Point mutations in a minibinder against a PadR family transcription regulator

The starting design was an 89-residue helical minibinder set against a PadR N-terminal domain-containing transcription regulator from Bacillales.

Target sequence: MKKRRGFVQLAILHLLRDDSMHGYQIMKELEDRSDGHYLASAGTVYPALQELQNQEMIELESESDKKVYFINKNGKDRLEEFAKRGKGDFWMEWKEWSVWRNSEESVQLKEAIDLWEVEMRKAMKGARMNAEKSRELIAFLKEITERLKKENR

Starting binder: MRLFSEEQVVRIFKRIAREVAPGASDQVMDDLTQIAYDLSEHIAEMGLTRGELEAYIRAIVRDFLKAYYSPFEFDDLLDAAFFGDFTLQ

The binder's second helix lay along target Tyr24, Tyr46 and the Asp65 to Lys67 loop, while its third helix covered target Gly43 and Pro47. Its fourth helix met a largely aromatic surface formed by target Phe7, Trp97 and Trp100. All structures here were predicted, and the binding outcomes were computed from their interfaces rather than measured. Each mutation was made in the binder and judged against the parent sequence, meaning the best design up to that point.

Asp79Ala, in the fourth helix, improved predicted binding. The aspartate had formed a hydrogen bond with target Trp97 and a salt bridge with Arg101, whereas alanine rested against target Phe7 in a shifted pose. A small nonpolar group may suit these aromatic surroundings better than a charge, though the shift complicates that reading. This mutant became the parent sequence.

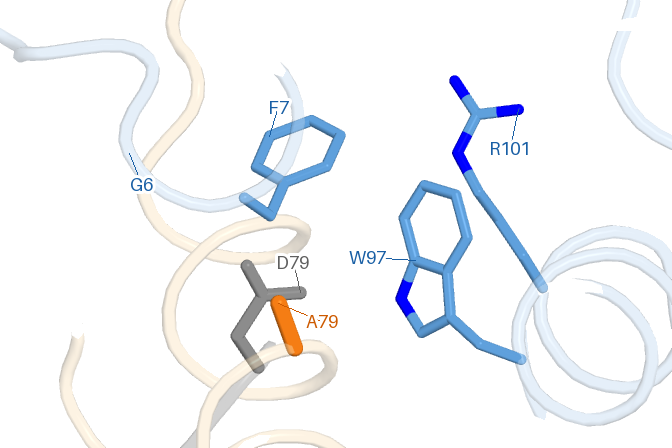
Asp79Ala with target Phe7, Trp97 and Arg101, showing the old side chain in gray, the new one in orange and target residues in blue. Each close-up shows one of several predicted models, with close polar atoms joined by dashes; some don't hold up in repeat predictions, and the text doesn't count them.

With Gln34Met, in the second helix, predicted affinity fell. Both side chains lay against target Tyr46 and Lys67, but methionine could not reproduce the glutamine's hydrogen bond to the backbone of target Asp65. That loss probably mattered, and Gln34 stayed.

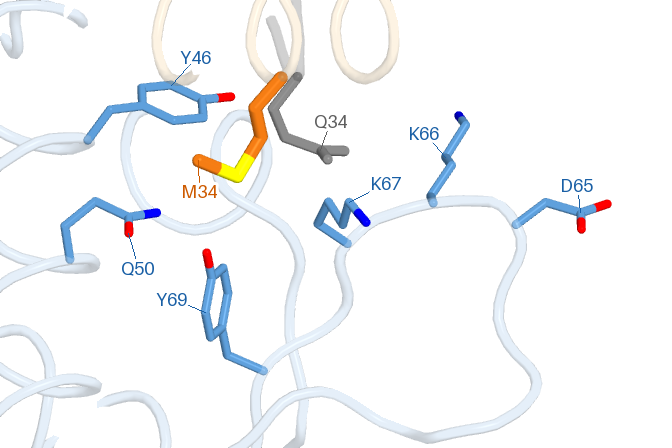
Gln34Met beside target Tyr46, Asp65, Lys67 and Tyr69.

Leu78Trp was predicted to be tolerated, with no advantage, and was not kept. In the fourth helix, leucine had touched target Trp97, Trp100 and Arg101. Tryptophan retained Trp100 and exchanged the others for target Leu109 and a hydrogen bond to Ser106, apparently an even trade.

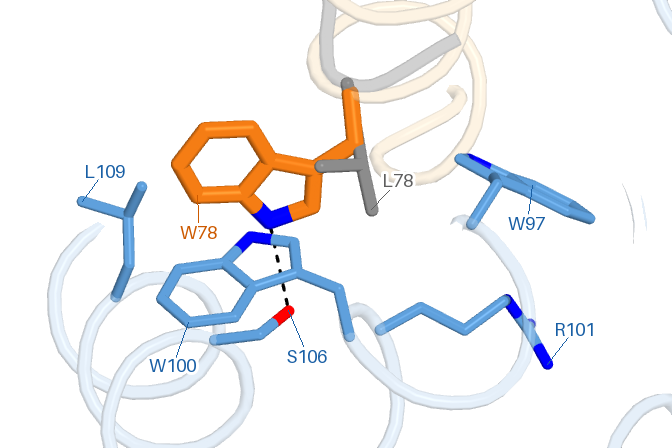
Leu78Trp among target Trp97, Trp100, Arg101, Ser106 and Leu109.

Ala79Met sharply reduced predicted binding, so alanine remained. Methionine still touched target Phe7, but binder Asp75 lost its own contact with that ring. Since alanine outperformed both aspartate and methionine, the likely requirement here was small size, which would let the helix sit close to the target.

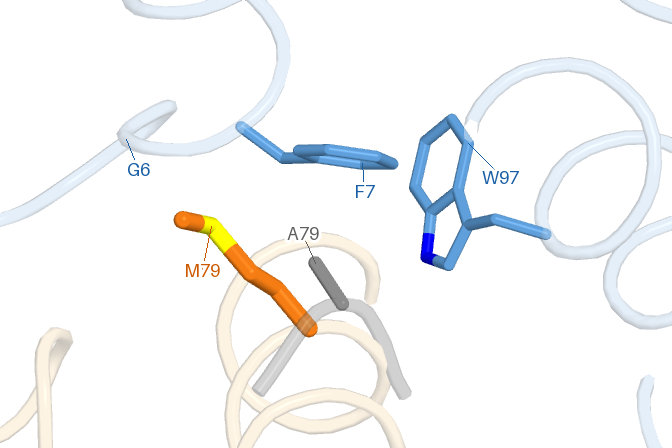
Ala79Met near target Gly6, Phe7 and Trp97.

Leu39Phe, in the second helix, was predicted to be advantageous. Leucine had reached only target Tyr24, while phenylalanine also reached Met27, and binder His42 regained its contact with Tyr24. The larger ring seemed to cover this hydrophobic patch more fully. It joined Asp79Ala in the parent sequence.

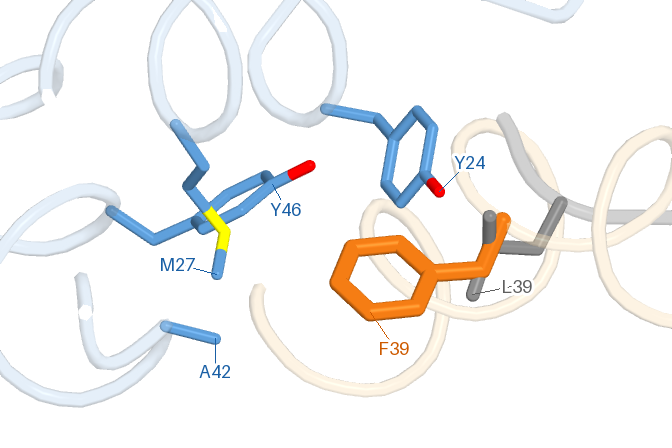
Leu39Phe with target Tyr24, Met27, Ala42 and Tyr46.

For Phe64His, in the third helix, predicted affinity fell steeply, and the mutant was dropped. Phenylalanine had lain over target Ala42 and Gly43, whereas histidine met Pro47, and binder Tyr68 lost its contacts with target Arg5 and Pro47. Alanine and glycine leave a shallow surface that a smaller, more polar ring probably covers poorly.

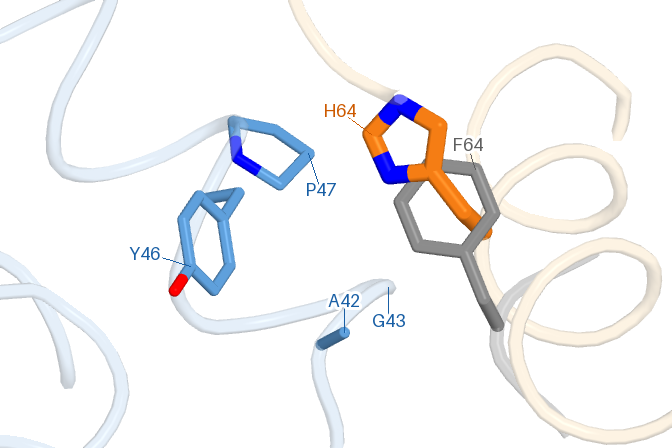
Phe64His near target Ala42, Gly43, Tyr46 and Pro47.

Asp38Ile was predicted to be damaging and was set aside. From the second helix, aspartate had touched target His22 and hydrogen bonded to both Tyr46 and the Gly23 backbone. Isoleucine leaned on target Tyr46 and Lys67 but could make neither bond, and binder Gln34 lost a hydrogen bond to target Tyr69. Nonpolar contact appeared to be a poor substitute for this network.

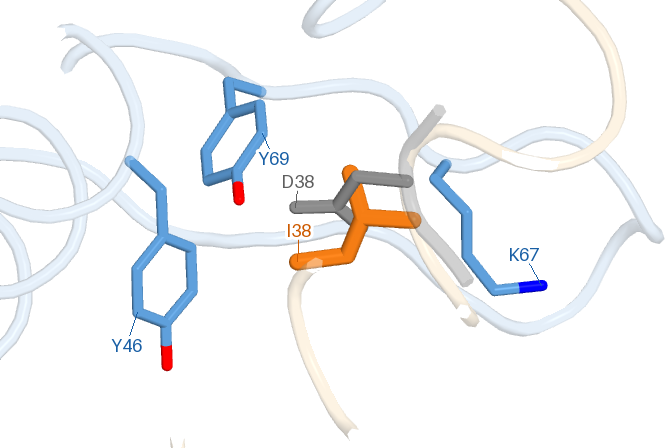
Asp38Ile with target Tyr46, Lys67 and Tyr69, the old binder superimposed on the new pose.

Thr87Glu left predicted binding unchanged. Threonine, in the binder's tail, had only grazed target Arg4 and Arg78. Glutamate gained a backbone hydrogen bond to Arg78 but no salt bridge, so its charge may have added little. The parent sequence kept threonine.

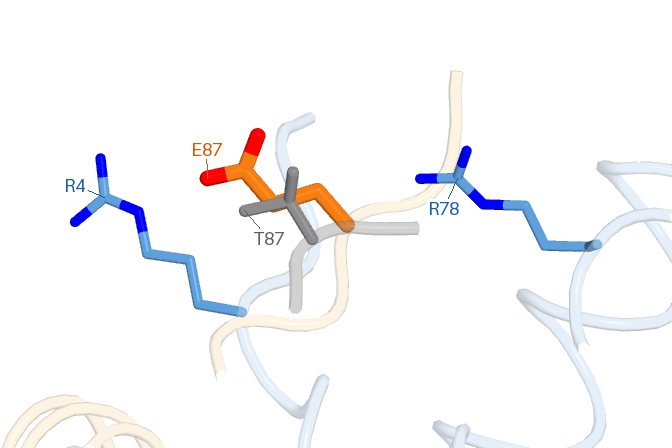
Thr87Glu alongside target Arg4 and Arg78.

Phe64Ser was predicted to be severely damaging and was rejected. Serine hardly reached target Ala42 and Gly43, which the ring had covered, and binder Ile35 and Tyr68 lost contacts too. The phenylalanine may therefore have helped to seat its neighbours as well.

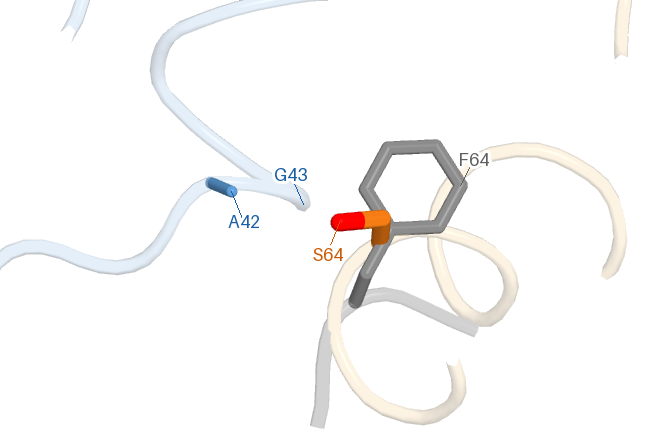
Phe64Ser with target Ala42 and Gly43.

Predicted affinity held level with Gln27Ile, which was not adopted. Either side chain merely brushed target Gln50, and nothing changed elsewhere, as would be expected for a second-helix position at the rim of the interface.

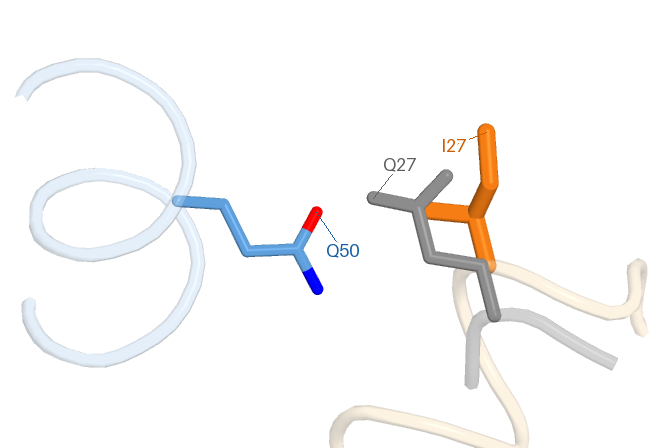
Gln27Ile next to target Gln50.

Phe72Glu, in the loop before the fourth helix, made no real difference to predicted binding. A faint contact with target Lys3 gave way to a salt bridge with Arg101, but binder Asp76 lost its hydrogen bonds to the backbone of target Gly6 and Phe7. Gain and loss may have cancelled, and Phe72 was retained.

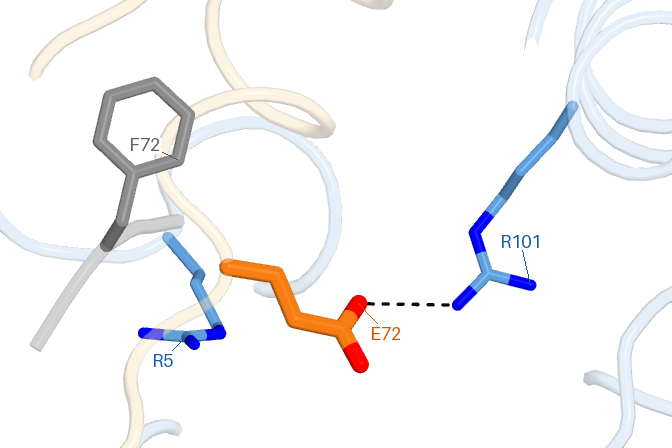
Phe72Glu with target Arg5 and Arg101, the old binder overlaid on the new pose.

With Asp38Tyr, predicted binding was greatly reduced. The mutant could not be placed reliably on the target, so its contacts could not be read. As with isoleucine, losing the carboxylate's bonds to target Gly23 and Tyr46 was a plausible cause, perhaps worsened by the ring's bulk. Asp38 stayed.

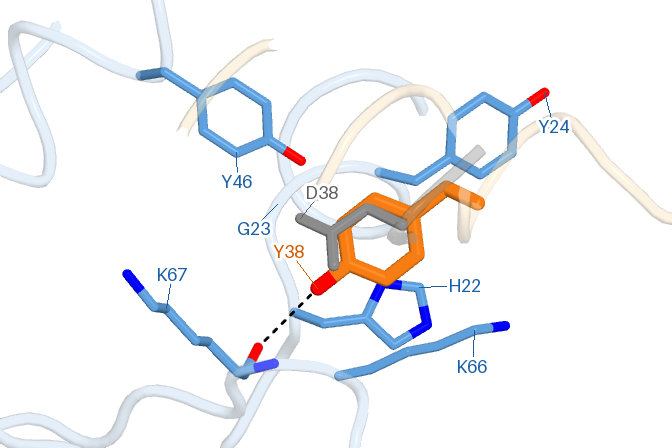
Asp38Tyr and target His22, Gly23, Tyr24 and Tyr46.

Phe64Ala caused a large fall in predicted affinity and was discarded. Its methyl group made only marginal contact with target Ala42 and Gly43. Alanine is nonpolar yet fared badly, like histidine and serine, which suggested that this site needed bulk as well as hydrophobicity.

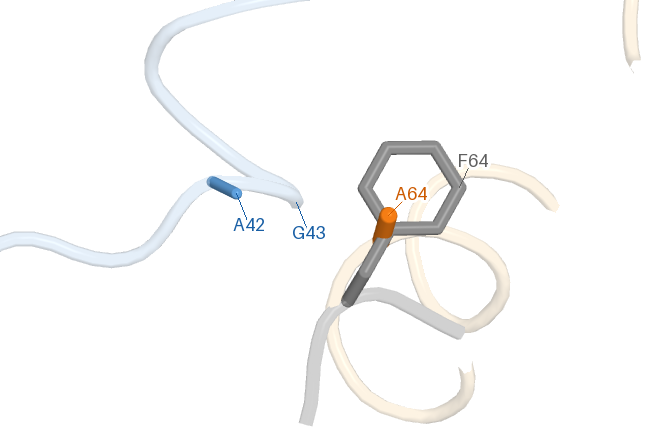
Phe64Ala opposite target Ala42 and Gly43.

Thr87Tyr was predicted to be tolerated but was not carried forward. Tyrosine settled against target Gly6 and Phe7, where threonine had only skirted Arg4 and Arg78, while binder Leu88 lost contact with target Gln9. Together with the glutamate result, this pointed to a permissive tail position.

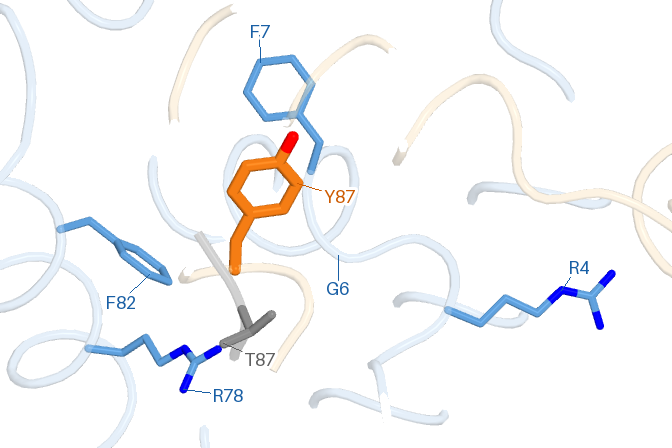
Thr87Tyr among target Arg4, Gly6, Phe7 and Arg78.

After Tyr37Gln, predicted binding was essentially the same, and the parent sequence stood. The tyrosine, in the second helix, had rested on target Asp65, which glutamine scarcely reached. That contact between a ring and an acidic loop residue was apparently worth little.

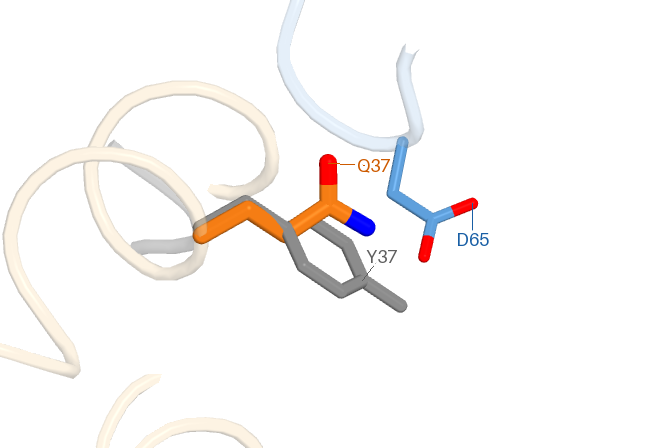
Tyr37Gln beside target Asp65.

With Asp31Tyr, also in the second helix, predicted affinity rose. Aspartate had touched only target Tyr46, while tyrosine spread across Tyr46, Pro47 and Gln50. Aromatic rings pair well with proline and with other rings, which may explain the gain, although binder Phe83 also recovered contacts with target Trp94 and Trp97. The mutation entered the parent sequence.

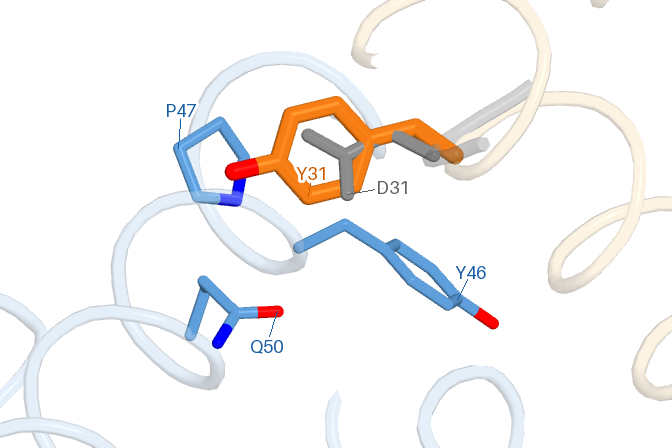
Asp31Tyr with target Tyr46, Pro47 and Gln50.

Asp76Glu, in the fourth helix, was predicted to be neutral and was left out. The longer side chain kept the hydrogen bond to the target Gly6 backbone, added one to the Phe7 backbone and touched Arg4, Arg5 and Phe7. Meanwhile binder Phe86 lost target Gln9 and Arg78, possibly offsetting those additions.

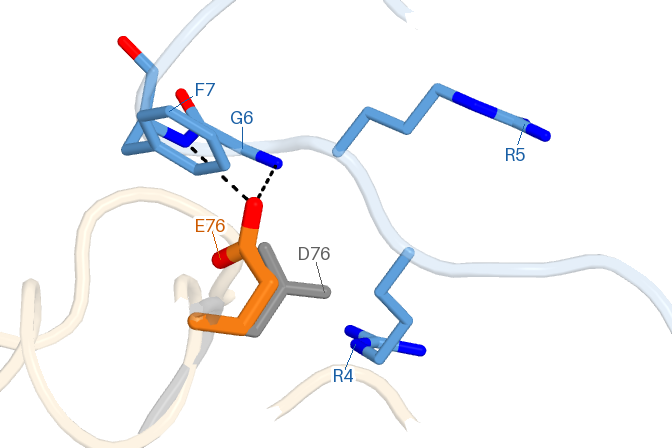
Asp76Glu near target Arg4, Arg5, Gly6 and Phe7.

The best design overall was Asp31Tyr/Leu39Phe/Asp79Ala, with predicted binding far better than that of the starting design.

Final binder: MRLFSEEQVVRIFKRIAREVAPGASDQVMDYLTQIAYDFSEHIAEMGLTRGELEAYIRAIVRDFLKAYYSPFEFDDLLAAAFFGDFTLQ

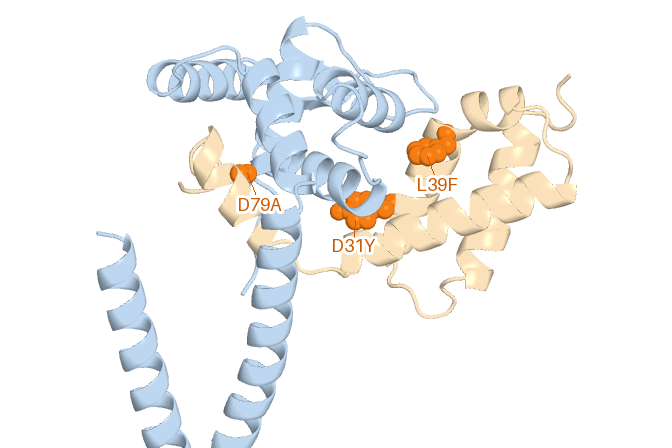
The whole final complex, with the target in pale blue, the binder in pale orange and the side chains that differ from the start as orange spheres.

For this target, the predictions favored aromatic side chains at three binder positions: Tyr31 over target Tyr46 and Pro47, Phe39 against target Tyr24 and Met27, and Phe64 across target Ala42 and Gly43. Among those rings they favored polar partners, with binder Asp38 bonding to target Gly23 and Tyr46, and binder Gln34 to target Tyr69. In the fourth helix they preferred a small alanine at 79, facing target Phe7 and Trp97, while binder Leu78, Phe82 and Phe83 covered the nearby tryptophans.

The predictions argued against a smaller or more polar residue at binder position 64, against trading the hydrogen bonds at 34 or 38 for hydrophobic bulk, and against a long or acidic side chain at 79. The substitutions tried at binder positions 27, 37, 72, 76, 78 and 87 made little difference, even when they added a hydrogen bond or salt bridge.